Designing a nanobody against a Sphingomonas DUF2147 protein

The target is a DUF2147 domain-containing protein from Sphingomonas, and the sequence shown may be just one domain of it. Its site spans a short helical stretch, strands and loops, mixing charged and hydrophobic side chains.

Target: MRVWSGIVAALGMAVALPASAFAPGVSPAGLWLSPHSNVAVRTAPCGARLCGWVVWASPAARADAKDGGVERLLGTELLENYAADGSGAWTGTVFVPDMGRRFASRIDLPNADTLRIRGCLWGGMLCRSQNWSRIAQVPHG

Starting nanobody: QVQLQESGGGLVQAGGSLRLSCAVSGITNKYPIYYWYRQAPGKQRELVAIITFDDDTAYADSAKGRFTISRDNTKNTVYLQMDNLKPEDTAVYYCNADWRSKHYWGQGTQVTVSS

Modelled complex:
């Protein structure tokens, strides 16, 4: 769908990269590129939680967010207050700027280079997920 | 100026059908999510069905297999088709729109299912 495809879309392929220095095993902290390569997010600890902020977005992605009521997409928190749930996943809230809407969410890492973000409505009755790819540096443009 | 107005409620015998309509105005080109809720006397309001802007749907267990949510964008209307109605379905039914991080409610329409 256009809204989901603008920021959230299609399954990605896993690519293995070195383990993160943040914790034993695979760390959810880092830089992540959306499936359509139009938004990049930095994830990092925010207190005892994990959070994620937009650090880059294409002009088209910024325009779509503005249509959804988000005037300044850069610096916007997309991944809000995720708590580790003991299973290797984190639960929290994802903000979708195109929709101006928040969803209950779960993230995990199918591998070191993929952040899988699942957003759900109504206690998990209607869910969608995206695979974001780890990147080494913020895109230019 | 978002407004939702429900219609199509009434009195029906058990086993019958009703189609509820929700006329929507004031929602423009952004991606609403629509809900039907119901509230029986003395009970808390409960969610019945969801439809997204791109026509994904979900239902409460009590509604599955009997109720169908749909919409017509050309008429700006959301529907709830209710089949095989039971006395337990008696309630005021509310349309709700979730748009731009706000919820908008209609005034409700009464559905009464007699045994």
């Amino acid at each position: 769908m256009r809204v989901w495809s603008g920021i959230v879309a299609a399954l990605g392929m896993a690519v293995a990269l070195p383990a993160s220095a943040f914790a034993p095993g695979v760390s959810p902290a880092g830089l992540w590129l959306s499936p359509h390569s139009n938004v990049a997010v930095r994830t990092a600890p925010c207190g005892a939680r994990l959070c994620g902020w937009v650090v880059w977005a294409s002009p088209a992605a910024r325009a779509d967010a503005k249509d959804g009521g988000v005037e300044r997409l850069l610096g916007t928190e997309l991944l809000e207050n995720y708590a580790a749930d003991g299973s290797g996943a984190w639960t929290g809230t994802v903000f979708v700027p195109d929709m101006g809407r928040r969803f209950a969410s779960r993230i995990d890492l199918p591998n070191a280079d993929t952040l899988r973000i699942r957003g759900c409505l109504w206690g998990g009755m209607l869910c969608r997920s995206q695979n974001w790819s780890r990147i080494a540096q913020v895109p230019h443009g | 100026q978002v407004q939702l107005q429900e219609s199509g409620g009434g009195l029906v015998q058990a086993g019958g059908s009703l189609r509820l309509s929700c006329a929507v105005s004031g929602i423009t080109n952004k991606y609403p999510i629509y809900y039907w809720y119901r509230q029986a006397p003395g009970k808390q309001r409960e969610l019945v069905a969801i439809i997204t802007f791109d026509d994904d749907t979900a239902y409460a267990d009590s509604a599955k297999g009997r109720f169908t949510i749909s919409r017509d964008n050309t008429k700006n209307t959301v529907y709830l088709q209710m089949d095989n109605l039971k006395p337990e379905d008696t309630a005021v039914y509310y349309c709700n729109a979730d748009w731009r991080s706000k919820h908008y409610w209609g005034q409700g329409t009464q559905v009464t299912v007699s045994s």

All structures here are computed, and every effect on binding comes from a calculated assessment of the interface rather than an experiment. Residues are numbered sequentially along each chain, not by an antibody scheme. Mutations are always in the binder, and each mutant is compared with the parent sequence, the best design so far.

1. Binder Asp54 in CDR2 forms a salt bridge with target Arg128, and binder Asp98 in CDR3 forms one with target Arg101. What do Asp54Gly and Asp98Leu do? Result: The modelled interaction gets weaker, and the mutant cannot be placed reliably. Both acids are gone, so lost charge pairing is a likely cause.

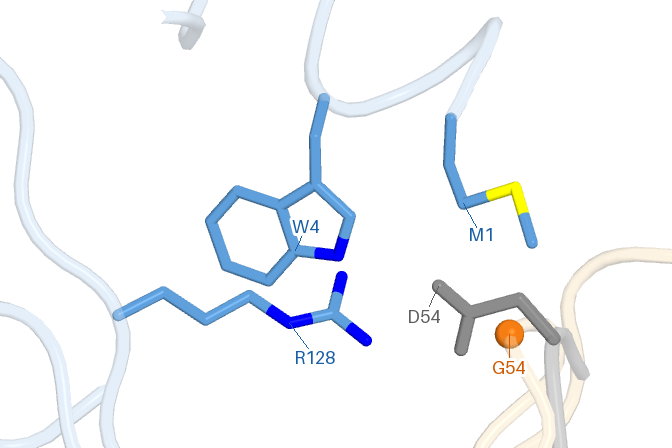
Asp54Gly laid onto the parent's pose near target Met1, Trp4 and Arg128, with the old side chain gray, the new orange and target residues blue. Dashes in these pictures mark polar contacts in a single prediction; some don't hold up in repeat predictions, and the text doesn't count them.

2. Binder Tyr31 in CDR1 rests against target Asp98 and Met99, and binder Phe53 in CDR2 against target Val3 and Met99. What follows from Tyr31Phe and Phe53Pro, with Asp98Glu at the salt bridge? Result: The modelled interface improves, and this becomes the parent sequence. Phe31 also reaches target Asp64 and Asp67, Pro53 keeps target Met99, and Glu98 keeps the bridge. Binder Arg100 gains contacts with target Lys66 and Gly69. A closer fit along the helical stretch may explain the gain, though no single mutation can be credited.

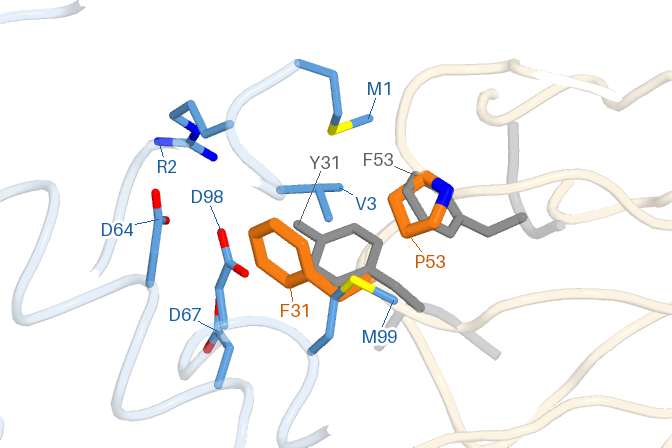
Tyr31Phe and Phe53Pro, with target residues including Val3, Asp64, Asp67, Asp98 and Met99.

3. In CDR2, Ile50 lies against target Leu121 and Trp122, and Pro53 against target Met99. How do the larger side chains of Ile50Tyr and Pro53Arg fare? Result: The modelled interface deteriorates sharply, leaving no dependable pose. Extra bulk, or a charge beside methionine, may suit these hydrophobic contacts poorly.

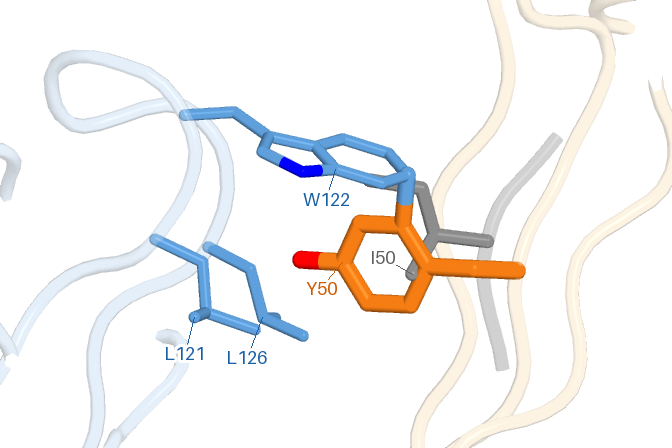
Ile50Tyr, with target Leu121, Trp122 and Leu126.

4. Ile33 in CDR1 meets target Met99, Arg101 and Phe103, while Trp99 in CDR3 only grazes target Asp67 and Met99. What about Ile33Leu with Trp99His? Result: The modelled interaction gets stronger, and both mutations are carried forward. Leu33 trades target Phe103 for Leu121, and His99 stays peripheral. Binder Asn29 picks up target Asp67 as Phe31 loses it. Leucine's branching may fit better, but the contacts give no clear explanation.

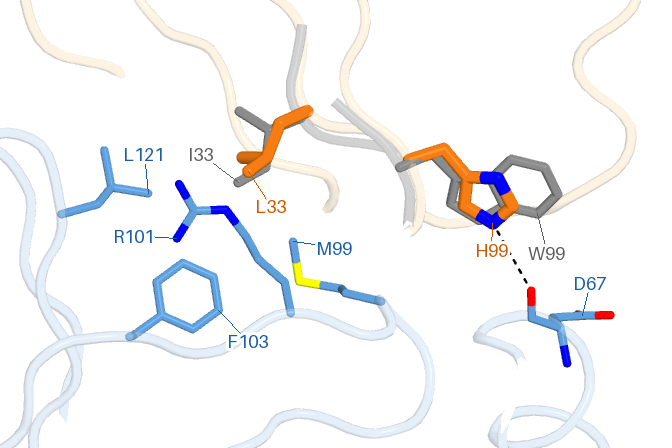
Ile33Leu and Trp99His, with target Asp67, Met99, Arg101, Phe103 and Leu121.

5. Lys30 in CDR1 pairs with target Asp64, and Ser101 in CDR3 brushes target Gly100 and Arg101. What happens with Lys30Ser and Ser101Thr? Result: The modelled interaction gets much weaker, and the pose is uncertain. Serine cannot form the salt bridge, and threonine's added methyl may crowd the target strand.

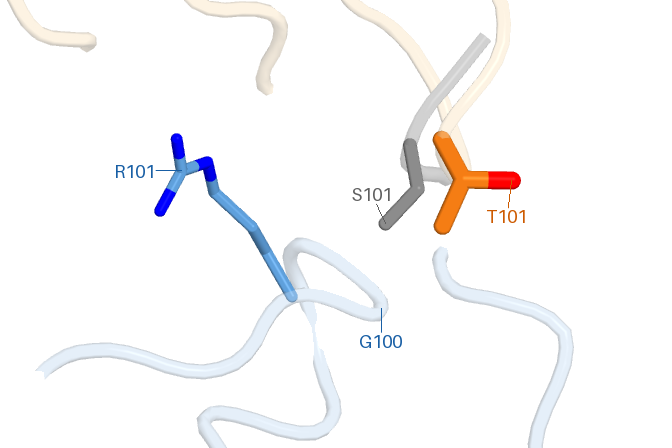
Ser101Thr laid onto the parent's pose, with target Gly100 and Arg101.

6. Phe31 covers target Asp64, Asp98 and Met99, while Tyr59 in CDR2 skims target Trp122 and Met125. Where do Phe31Leu and Tyr59Phe lead? Result: The modelled interface deteriorates. Leu31 makes no lasting contact, and Phe59 only skims target Met125. Losing the ring's broad surface may contribute, but the second mutation prevents a firm attribution.

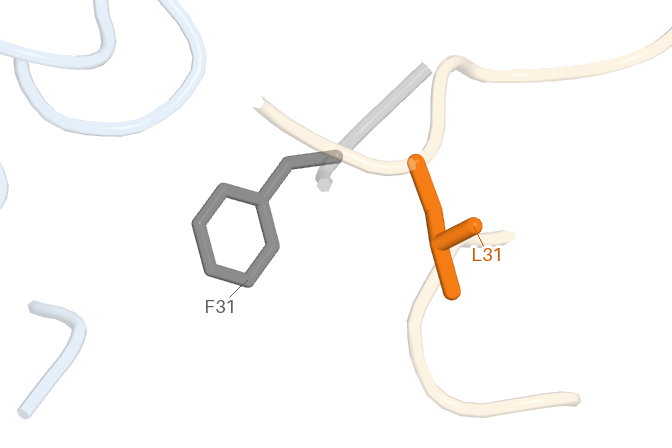
Phe31Leu, with the old binder laid onto the new pose and no target residue near enough to draw.

7. In CDR1, Asn29 leans on target Asp67, and Pro32 has no consistent target contact. What comes of Asn29Ser and Pro32Ile? Result: The modelled interface improves, giving a new parent sequence. Ser29 hydrogen-bonds to target Asp67, and binder Phe31 regains that residue. A hydroxyl suits a carboxylate, although Ile32, still out of contact, might help by reshaping the loop.

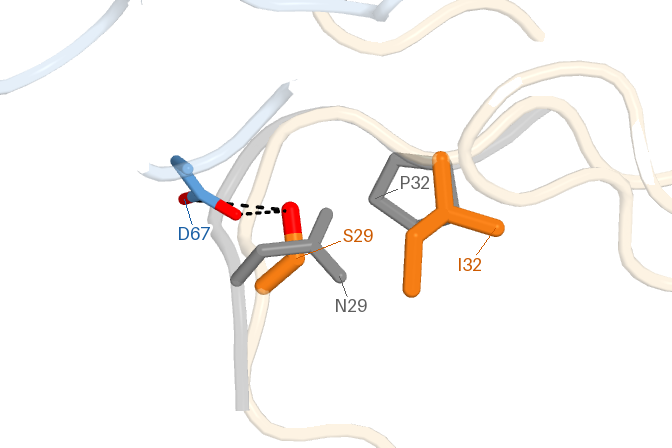
Asn29Ser and Pro32Ile, with target Asp67.

8. Ser29 hydrogen-bonds to target Asp67, and Ser101 to the backbone of target Gly100. What is the effect of Ser29Gly and Ser101Arg? Result: The modelled interaction gets far weaker. Both hydrogen bonds vanish, as does the salt bridge from binder Asp54. The new arginine contacts target Phe95 and Gly100 but sits near target Arg102, where repulsion probably adds to the cost.

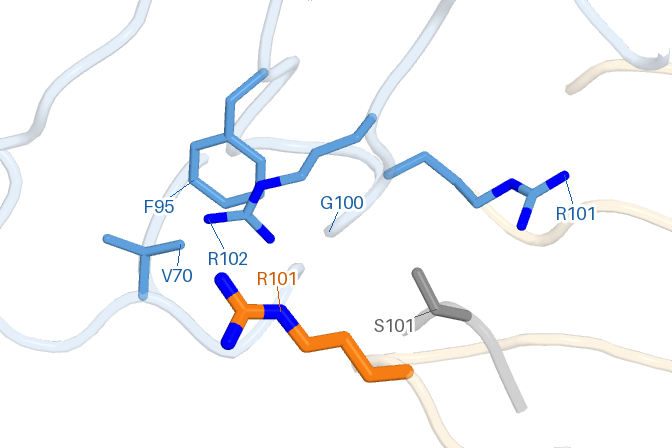
Ser101Arg, with target residues including Phe95, Gly100, Arg101 and Arg102.

9. Lys30 now only brushes target Asp67, while Asp56 in CDR2 forms a salt bridge with target Arg128. How does Lys30Gly with Asp56Ser compare? Result: The modelled interface deteriorates greatly, and no trustworthy pose emerges. The missing acid is a plausible cause, though glycine may also loosen CDR1.

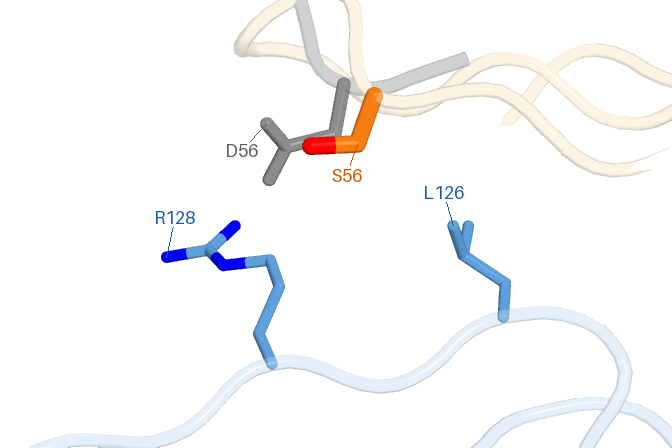
Asp56Ser, with target Leu126 and Arg128.

10. Leu33 now nestles among target Met99, Arg101, Phe103 and Leu121, and His99 grazes target Asp67. What do Leu33Phe and His99Arg bring? Result: The modelled interaction gets weaker. Both new residues keep the same neighbors, but binder Phe31 loses target Asp64 and Asp67, and binder Pro53 loses target Met99. The larger ring may push nearby loops away.

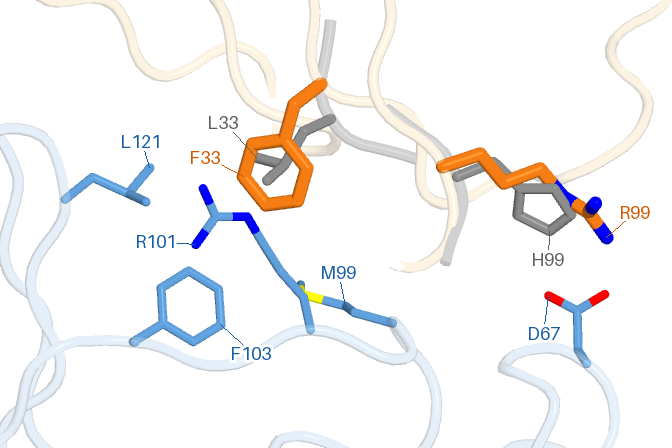
Leu33Phe and His99Arg, with target Asp67, Met99, Arg101, Phe103 and Leu121.

11. Phe31 spans target Asp64, Asp67, Asp98 and Met99, and Ile50 touches target Trp122. What if Phe31Leu is paired with Ile50Val? Result: The modelled interface is essentially unchanged, and the parent sequence stays. Leu31 keeps only target Asp98 and Met99, while Val50 touches target Leu121 and Trp122. The ring is therefore dispensable here, unless valine is offsetting its loss, and mutant 6 cannot simply be blamed on leucine.

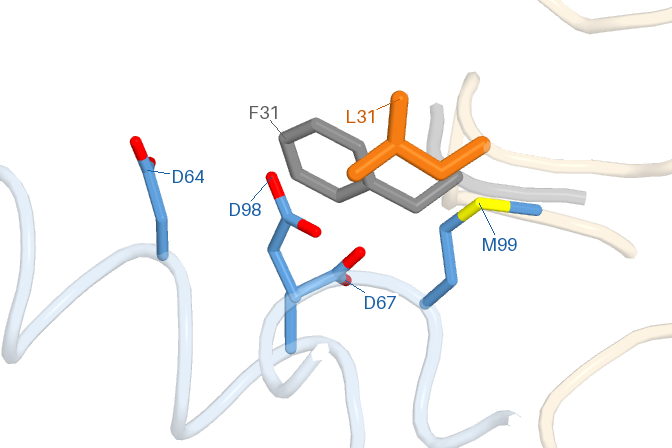
Phe31Leu, with target Asp64, Asp67, Asp98 and Met99.

12. Binder Asp54 and Glu98 form salt bridges with target Arg128 and Arg101, respectively. How do the neutral, polar replacements Asp54Ser and Glu98Gln perform? Result: The modelled interaction gets much weaker. Ser54 merely grazes target Met1, and binder Ser101 loses its hydrogen bond. Gln98 and binder Tyr35 hydrogen-bond to target Arg101, but these bonds apparently cannot make up for the lost charge pairs.

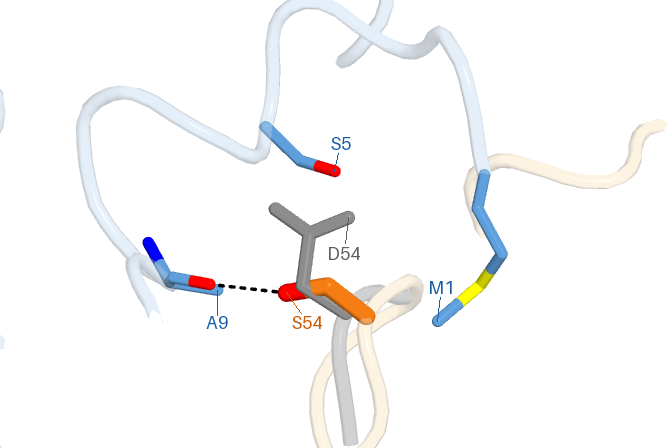
Asp54Ser, with the old binder laid onto the new pose, near target Met1, Ser5 and Ala9.

13. Asp56 pairs with target Arg128. Arg100 in CDR3 hydrogen-bonds to the backbone of target Lys66, Asp67 and Met99, and lies along target Gly68 and Gly69. What changes with Asp56Tyr and Arg100His? Result: The modelled interface deteriorates severely. Tyr56 touches target Arg128 without a salt bridge. His100 bonds to the backbone of target Asp67, Gly68 and Gly69, but loses target Lys66 and Met99. Either the lost acid or histidine's shorter reach could be responsible.

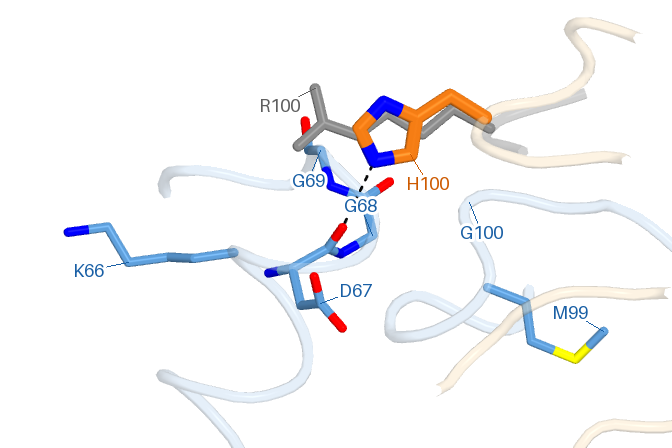
Arg100His, with target Lys66, Asp67, Gly68, Gly69, Met99 and Gly100.

14. Ser29 and Ser101 hydrogen-bond to target Asp67 and Gly100, and Pro53 contacts target Met99. What do Ser29Ile, Pro53Thr and Ser101Asn do together? Result: The modelled interaction gets far weaker, with no reliable placement. Isoleucine cannot hydrogen-bond through its side chain, threonine may relax CDR2, and asparagine may be too large, but these effects cannot be separated.

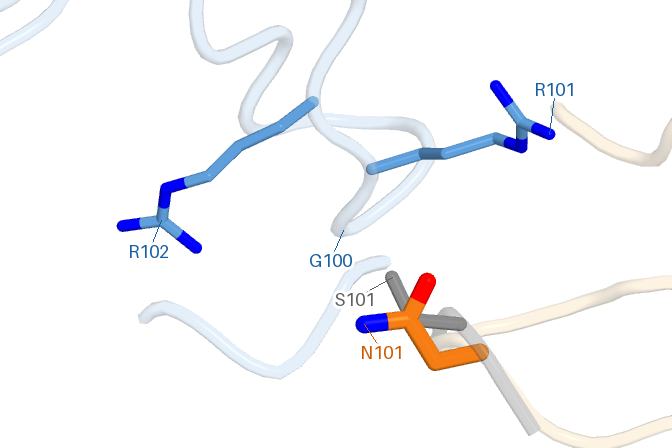
Ser101Asn, with target Gly100, Arg101 and Arg102.

15. Leu33 sits among target Met99, Arg101, Phe103 and Leu121, while Asp56 and Glu98 pair with target Arg128 and Arg101. What follows from Leu33Phe, Asp56Gln and Glu98Asp? Result: The modelled interface deteriorates steeply. Phe33 keeps its neighbors and binder Asp98 keeps the bridge, but Gln56 offers only a hydrogen bond. Binder Ser29 and Phe31 lose their hold on the helical stretch. As in mutant 10, the ring may displace CDR1, here alongside a lost charge.

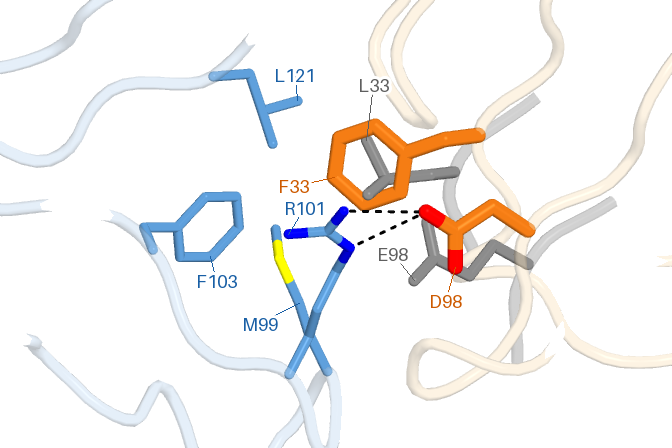
Leu33Phe and Glu98Asp, with target Met99, Arg101, Phe103 and Leu121.

The best design is mutant 7, which carries Asn29Ser, Tyr31Phe, Pro32Ile, Ile33Leu, Phe53Pro, Asp98Glu and Trp99His. Its modelled interaction is far stronger than the starting nanobody's, and its pose is predicted with confidence.

Final nanobody: QVQLQESGGGLVQAGGSLRLSCAVSGITSKFILYYWYRQAPGKQRELVAIITPDDDTAYADSAKGRFTISRDNTKNTVYLQMDNLKPEDTAVYYCNAEHRSKHYWGQGTQVTVSS

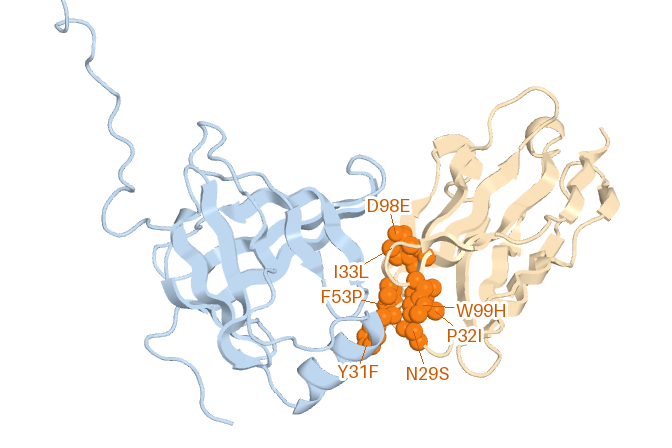
The final complex, with the target pale blue, the binder pale orange and side chains that differ from the start as orange spheres.

What does this target want from a binder? The predictions favor acids at binder positions 54 and 56, facing target Arg128, and at 98, facing target Arg101. They favor compact hydrophobic side chains between these charges: Leu33 and Pro53 around target Met99, and isoleucine or valine at 50 against target Trp122, which binder Leu47, Ala58 and Ala60 also touch. Along the helical stretch, the preferred binder has Ser29 to hydrogen-bond with target Asp67, Phe31 for broad contact, and Arg100 to reach the backbone. A small Ser101 suits the backbone of target Gly100.

The predictions disfavor neutralizing any of the three acids, putting aromatic rings at binder 33 or 50, and enlarging binder 101, especially with a positive charge near target Arg102. Because every mutant combines mutations, these preferences remain inferences.